# Tuning a nanobody against a fibronectin type-III domain of collagen VII

The target is a fibronectin type-III domain of human collagen alpha-1(VII): PVTDLQATELPGQRVRVSWSPVPGATQYRIIVRSTQGVERTLVLPGSQTAFDLDDVQAGLSYTVRVSARVGPREGSASVLTVRREPET

The starting binder is a nanobody: QVQLVESGGGSVQAGGSLRLSCAASGQTSSIFVLGWFRQAPGKEREGVAALLPDFGETYYADSVKGRFTVSLDNAKNTVYLQMNSLKPEDTALYYCAASLRTIVNVRDRNSYDYWGQGTQVTVSA

The two are predicted to dock like this:
């Protein structure tokens, strides 16, 4: 599984998600889901261990699942969750 | 400020079941993630299960998947861990944890700021 999955808030209500490289990983699969039920999948090359979550909307929460693919095997996902408090 | 009090620990033979409870008080409406962790002698505290109230979703460590179920009773502000098909390897001090942070790695103990005192679960062969 992916280790050191973490996030840092960025200006403009964005979040940078990062993790430690998995030895031998050829790809990382990322699944982002919101409390509105919208889900998207990103596939990153094994050389990329970070991405920016740009669509963090006020009043929603998100899960980010990251799994690594090493050869034909995909490891268990690590899960990070992010909430954005509503604007008043 | 959130206070967490665990109960329900005890001794059971392998194959048995136990239900742990964690009563939450204080700023309970601000809790983002609820988690169960355990620490066996000589091992680091590990994440066992997490519940995300906003999603109604739960996450489990592979070692307990299919055997443990976490649930929340909102009316009582109490989270439960139902442990079935217990194995001697499940012997540990079990902790309830809560995070009010905006960013939480659900199985990382460092994402949680509020902890109960722990309840012992002992599973004999």
């Amino acid at each position: 599984p992916v280790t050191d999955l973490q996030a840092t808030e960025l200006p403009g209500q964005r979040v940078r998600v990062s993790w430690s490289p998995v030895p031998g990983a050829t790809q990382y699969r990322i699944i982002v889901r919101s409390t509105q039920g919208v889900e998207r999948t990103l596939v990153l090359p094994g050389s990329q261990t970070a991405f920016d979550l740009d669509d963090v909307q006020a009043g929603l929460s998100y899960t980010v699942r990251v799994s690594a693919r090493v050869g034909p095997r995909e490891g268990s996902a690590s899960v990070l969750t992010v909430r954005r408090e509503p604007e008043t | 400020q959130v206070q967490l009090v665990e109960s329900g620990g005890g001794s059971v033979q392998a194959g048995g079941s136990l239900r742990l409870s964690c009563a939450a008080s204080g700023q309970t409406s601000s809790i983002f993630v609820l988690g169960w962790f355990r620490q066996a002698p000589g091992k680091e505290r590990e994440g066992v299960a997490a519940l995300l109230p906003d999603f109604g979703e739960t996450y489990y460590a592979d070692s307990v998947k299919g055997r443990f179920t976490v649930s929340l009773d909102n009316a009582k502000n109490t989270v439960y861990l139902q442990m079935n098909s217990l194995k001697p390897e499940d012997t540990a001090l079990y902790y309830c944890a809560a995070s009010l942070r905006t960013i939480v790695n659900v199985r990382d103990r460092n994402s949680y700021d509020y902890w109960g005192q722990g309840t012992q679960v002992t599973v004999s062969a």

Residues are numbered sequentially along each chain, without an antibody numbering scheme. All structures and binding effects described here come from computation, and none has been measured.

The site consists mostly of β-strands. The nanobody's CDR3 runs alongside the target strand from Val79 to Arg83, pairing with it through backbone hydrogen bonds. CDR1 lies against the same strand, while CDR2 reaches across to the target's Arg33 to Thr35 and Ser61 to Thr63. Each variant is compared with the working design, the best sequence up to that point.

## 1. What does L100S/V104D do in CDR3?

Predicted affinity decreases sharply, and the changes are dropped. In the starting nanobody, Leu100 hydrogen-bonds through its backbone to the target's Arg83, and Val104 pairs with the backbone of the target's Thr81. The variant has no reliable docked structure. Swapping hydrophobic side chains for polar ones may unsettle the loop, but this pair cannot show which change matters.

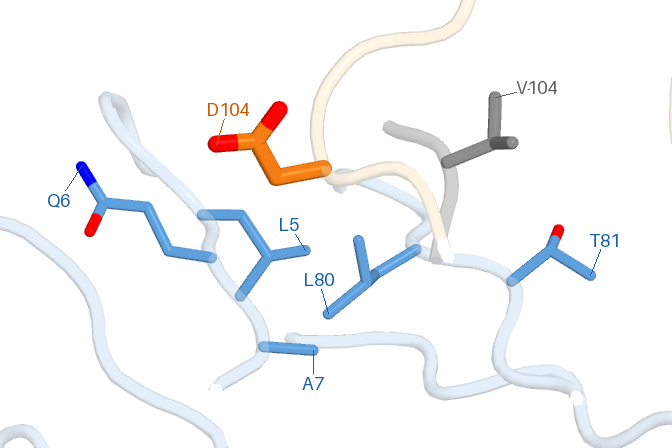
V104D near the target's Leu5, Ala7, Leu80 and Thr81, with the old side chain in gray, the new one in orange and target residues in blue. Here and below, any dashes link polar atoms that lie close in one sampled model; the text follows the consensus of the predictions, so the two can differ.

## 2. How does tyrosine fare at position 54?

With D54Y, predicted binding is greatly reduced. The binder's Asp54, in CDR2, hydrogen-bonds to the target's Ser61, whereas the tyrosine variant cannot be placed with confidence. A bulky ring is probably a poor substitute for a short hydrogen-bond acceptor here, and Asp54 stays.

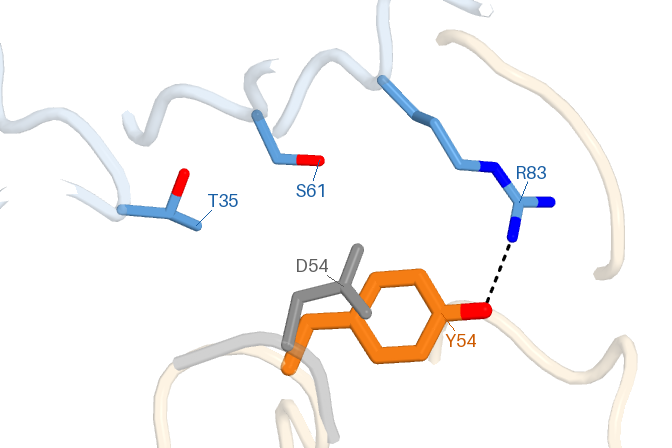
D54Y with the target's Thr35, Ser61 and Arg83.

## 3. What about a pair of hydrophobic swaps?

V33I/L100V brings a large decrease in predicted affinity and is set aside. The binder's Val33, in CDR1, only grazes the target's Thr81, and Leu100 bonds to the target's Arg83 through its backbone. No dependable binding arrangement emerges for the variant. Those contacts do not explain the loss, though either side chain could help shape its loop.

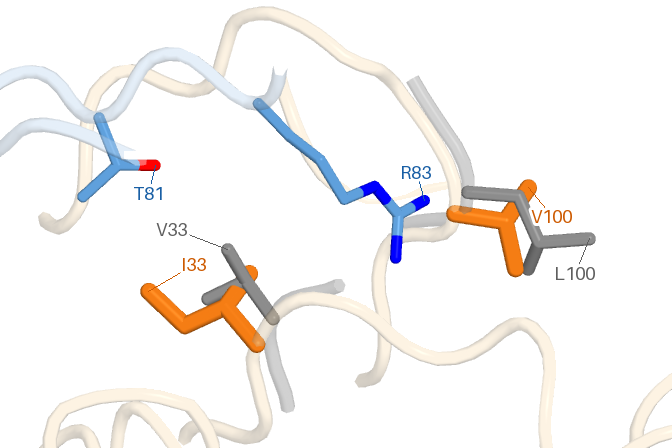
V33I/L100V with the target's Thr81 and Arg83.

## 4. What happens with leucine at position 104?

Predicted binding is much reduced by V104L, so valine remains. The binder's Val104 pairs backbone to backbone with the target's Thr81. Leucine could in principle do the same, yet the variant's position on the target is uncertain. Valine is compact and β-branched, which suits an extended strand, and the longer leucine may fit that geometry less well.

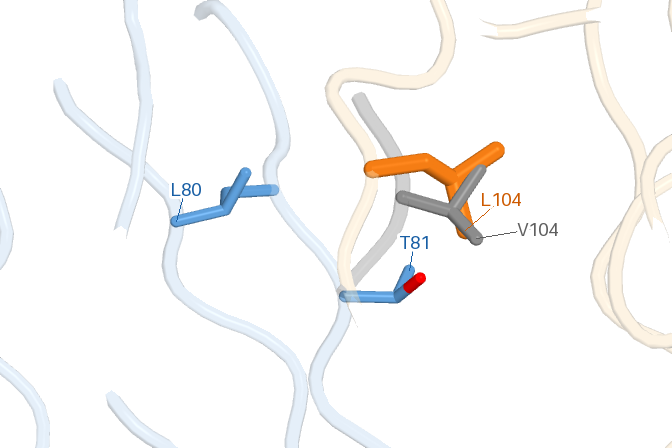
V104L beside the target's Leu80 and Thr81.

## 5. And with leucine at position 55?

F55L also decreases predicted affinity steeply. The binder's Phe55, in CDR2, rests on the target's Ser34, Thr35, Ser61, Tyr62 and Thr63, while the leucine variant finds no convincing placement. A flat ring plausibly covers this patch in a way that a smaller, branched side chain cannot. Phe55 is retained.

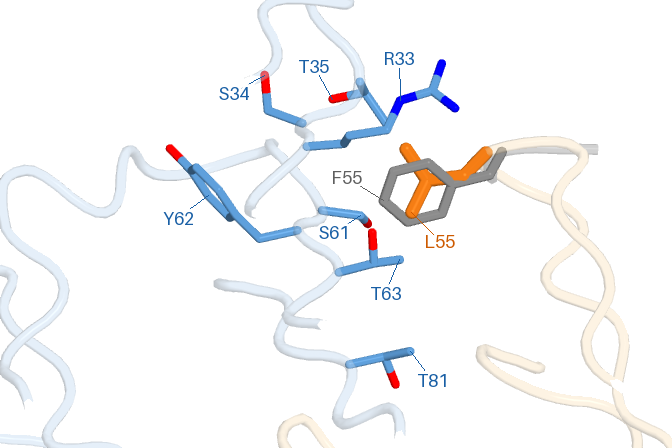
F55L with the target's Arg33 to Thr35, Ser61 to Thr63, and Thr81.

## 6. How does serine compare with aspartate at position 54?

Predicted binding is reduced with D54S, though less severely than with tyrosine. The binder's hydrogen bond to the target's Ser61 disappears, and Ser54 merely brushes the target's Thr35. Serine may be too short to replace the carboxylate, so the working design is still the starting sequence.

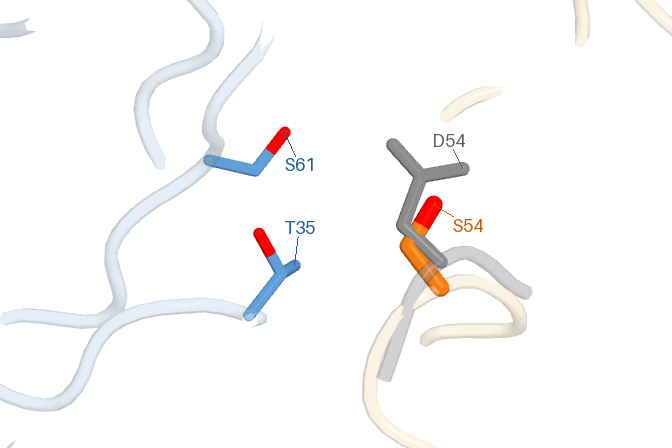
D54S with the target's Thr35 and Ser61.

## 7. What does removing a methyl group at position 102 do?

T102S increases predicted affinity and enters the working design. The binder's Thr102, in CDR3, pairs with the backbone of the target's Arg83 and also packs against that residue. Ser102 keeps the hydrogen bond without the packing. The contacts therefore do not account for the gain, although losing the β-branch might let the loop settle more comfortably.

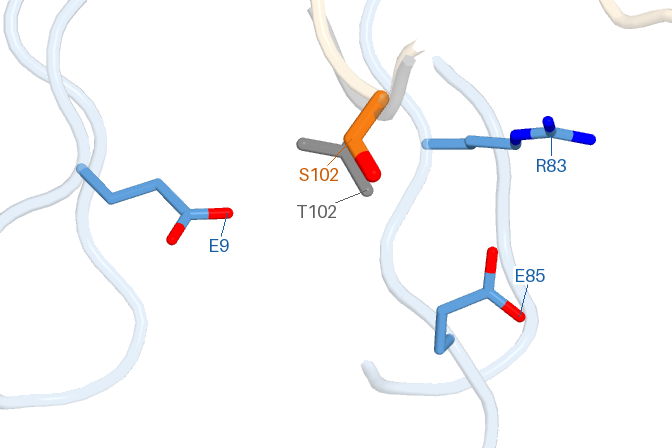
T102S with the target's Glu9, Arg83 and Glu85.

## 8. How does tryptophan compare with phenylalanine at position 32?

F32W causes a large drop in predicted affinity and is not kept. The binder's Phe32, in CDR1, nestles against the target's Ser61, Thr81, Val82 and Arg83. With tryptophan, no trustworthy complex is predicted, which suggests that this space is too tight for the larger ring system.

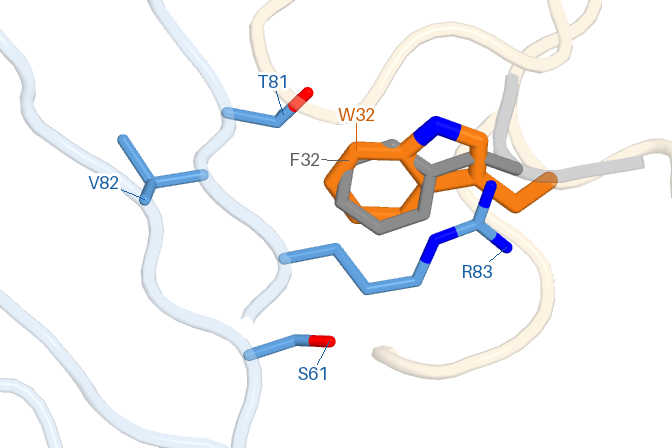
F32W with the target's Ser61, Thr81, Val82 and Arg83.

## 9. What follows from methionine at position 107?

Predicted binding is improved by R107M, which is carried forward. Neither arginine nor methionine at this CDR3 position touches the target consistently, so direct contacts offer no explanation. Removing the positive charge could affect the loop's conformation, or ease its approach to a site containing arginines.

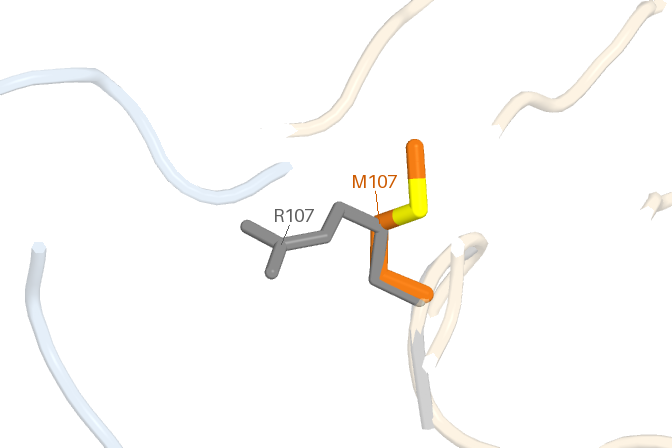
R107M, with no target residue close enough to be drawn.

## 10. What do Y59V and I103M do together?

Predicted affinity increases with Y59V/I103M, and both changes join the working design. The binder's Val59 rests on the target's Val79, as tyrosine did. In CDR3, Ile103 contacts the target's Ala7, Leu80 and Val82; Met103 gives up Leu80 but extends to Thr8, Glu9 and Val15.

Elsewhere, the binder's Asp54 now packs against the target's Ser61, and its Glu57 gains a salt bridge to the target's Arg65. Methionine's flexible reach and a better-seated CDR2 are both plausible contributors, but neither change is tested alone.

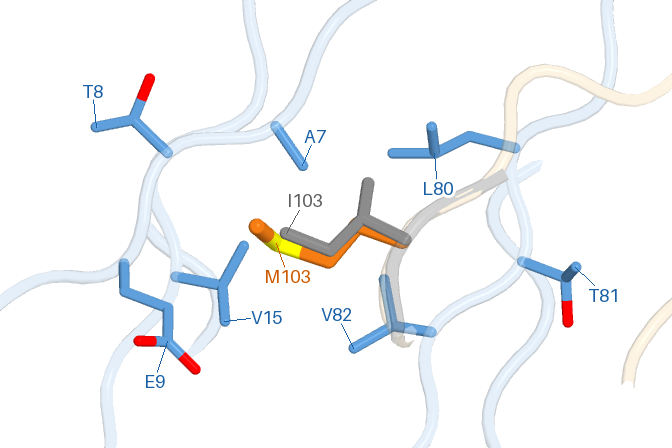
I103M with the target's Ala7, Thr8, Glu9, Val15 and Leu80 to Val82.

## 11. What does methionine do at position 55?

F55M reduces predicted binding, so phenylalanine stays. The binder's Met55 touches the same target residues as the ring, but neighboring Asp54 loses its packing against the target's Ser61. Taken with the leucine variant, this suggests that hydrophobicity is not enough and that the ring's rigid shape helps seat CDR2.

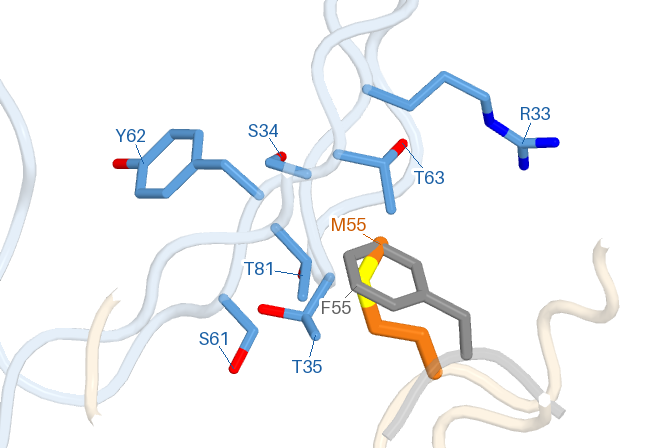
F55M with the target's Arg33 to Thr35, Ser61 to Thr63, and Thr81.

## 12. How does asparagine fare at position 102?

With S102N, predicted affinity increases, and this variant becomes the working design. By this stage the binder's Ser102 packs against the target's Arg83 as well as pairing with its backbone. Asn102 preserves these interactions and adds a hydrogen bond to Arg83. Its amide reaches farther than serine's hydroxyl, again without threonine's β-branch, which may explain the gain.

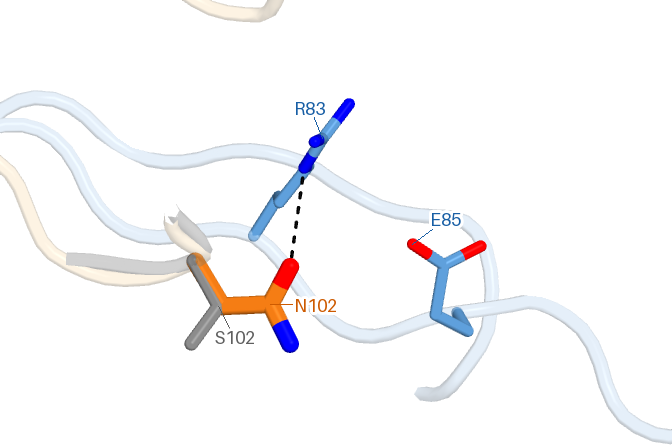
S102N with the target's Arg83 and Glu85.

## 13. What about isoleucine at position 104?

Predicted binding is reduced for V104I, and the change is discarded. The binder's Ile104 keeps the backbone bond to the target's Thr81, but its Leu52, in CDR2, loses contact with that threonine. Isoleucine shares valine's β-branch, which may be why it does less harm than leucine did earlier, while its extra carbon may shift the surrounding packing.

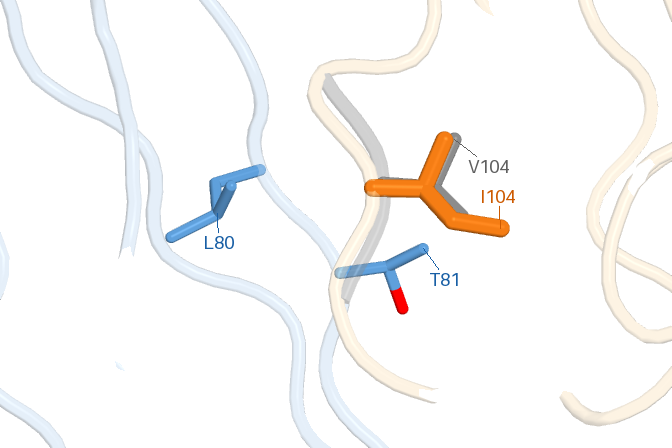
V104I beside the target's Leu80 and Thr81.

## 14. What does V104D do on its own?

Predicted affinity decreases dramatically, and Val104 stays. In place of the binder's backbone pairing with the target's Thr81, there is no well-defined complex. Aspartate is a poor strand former, and its charge is probably costly to bury here. This change could by itself account for the first variant's result, leaving the effect of L100S unknown.

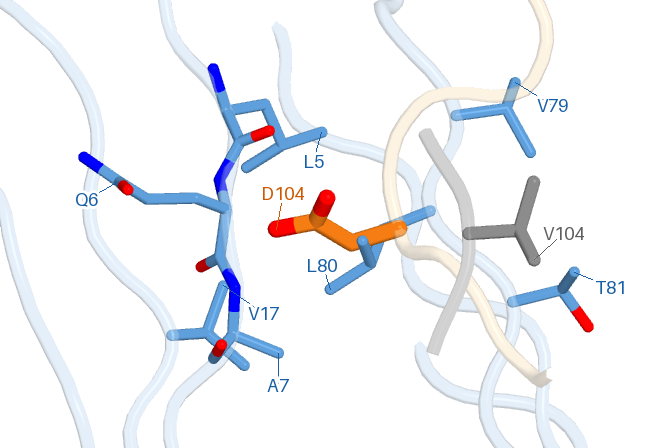
V104D, laid onto the working design's pose, with target residues including Leu5, Ala7 and Val79 to Thr81.

## 15. How does CDR2 respond to D54T/F55E?

Predicted binding is strongly reduced, and neither change is kept. The binder's Thr54 makes no lasting target contact, where aspartate bonded to Ser61. Glu55 hydrogen-bonds to that serine and touches Thr35, but lacks the ring's contacts with the target's Ser34, Tyr62 and Thr63.

The binder's Val104 gains a backbone hydrogen bond to the target's Thr81, yet Glu57 loses its salt bridge to the target's Arg33, and Met103 loses the target's Val15. The new bonds apparently cannot offset these losses, which cannot be assigned to either change alone.

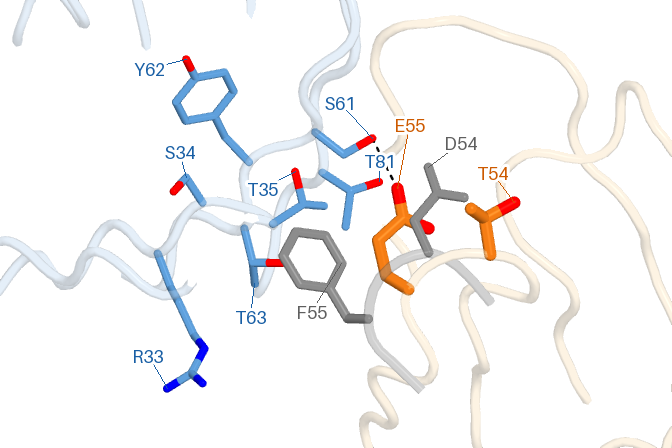
D54T/F55E with the target's Arg33 to Thr35, Ser61 to Thr63, and Thr81.

## 16. What is the effect of glycine at position 30?

S30G leaves predicted binding essentially unchanged, and the working design keeps serine. This CDR1 residue hydrogen-bonds to the target's Arg83 through its backbone, and glycine does the same. The side chain seems to contribute little.

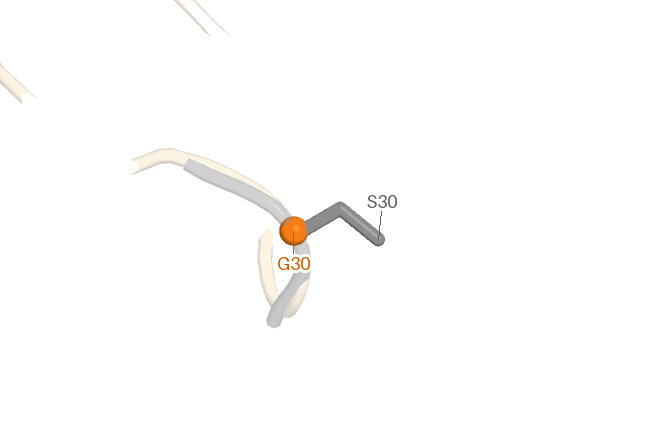
S30G, with no target residue close enough to be drawn.

## 17. How does M103P/V104D fare?

This pair produces a large decrease in predicted affinity and is dropped. In the working design, the binder's Met103 lies against the target's Ala7, Glu9, Val15 and Val82, and Val104 pairs with the target's Thr81. How the variant would dock remains unresolved. Proline could distort the paired strand, but V104D is already very damaging alone, so proline's share is unknown.

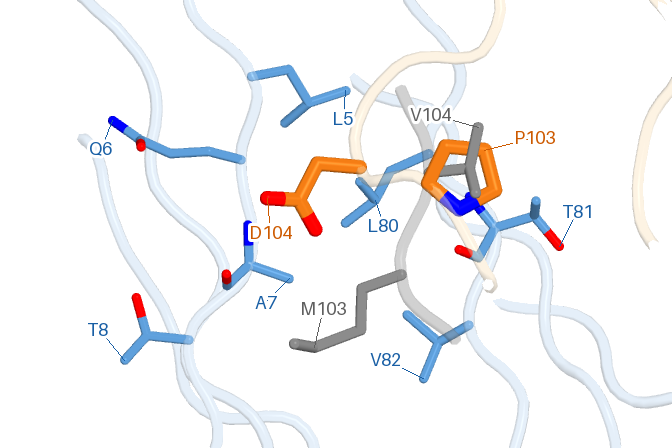
M103P/V104D, laid onto the working design's pose, with target residues including Ala7, Thr8 and Leu80 to Val82.

## What does this target want from a binder?

The best design overall is variant 12, which differs from the start by Y59V/T102N/I103M/R107M. Its predicted binding is greatly improved, and its interface is modelled with confidence.

Its sequence is: QVQLVESGGGSVQAGGSLRLSCAASGQTSSIFVLGWFRQAPGKEREGVAALLPDFGETVYADSVKGRFTVSLDNAKNTVYLQMNSLKPEDTALYYCAASLRNMVNVMDRNSYDYWGQGTQVTVSA

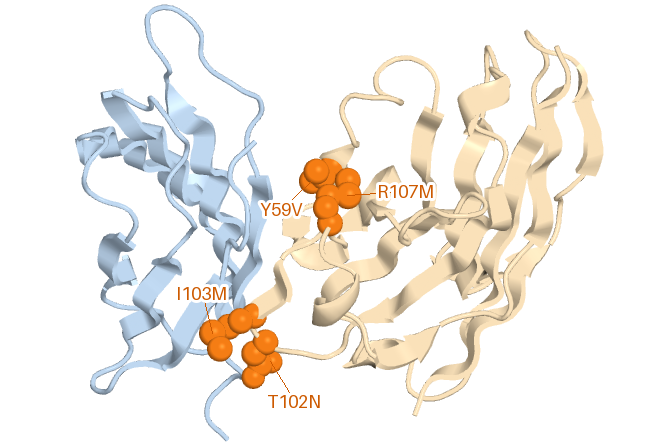
The final complex, with the target in pale blue, the binder in pale orange and side chains that differ from the start as orange spheres.

The predictions favor a CDR3 that pairs with the target's Val79, Thr81 and Arg83 through binder positions 106, 104 and 102. Valine is preferred at 104, and asparagine at 102 adds a hydrogen bond to Arg83. Methionine at 103 and valine at 59 are favored as a pair, while methionine beats arginine at 107 without a steady target contact.

Around that strand, the predictions favor phenylalanine at binder positions 32 and 55, and aspartate at 54 to bond with the target's Ser61. The binder's Glu57, which is never varied, supplies salt bridges to the target's Arg33 and Arg65.

The changes to avoid, on these predictions, are extra bulk or negative charge at 104, tryptophan at 32, loss of the ring at 55, and tyrosine or serine at 54.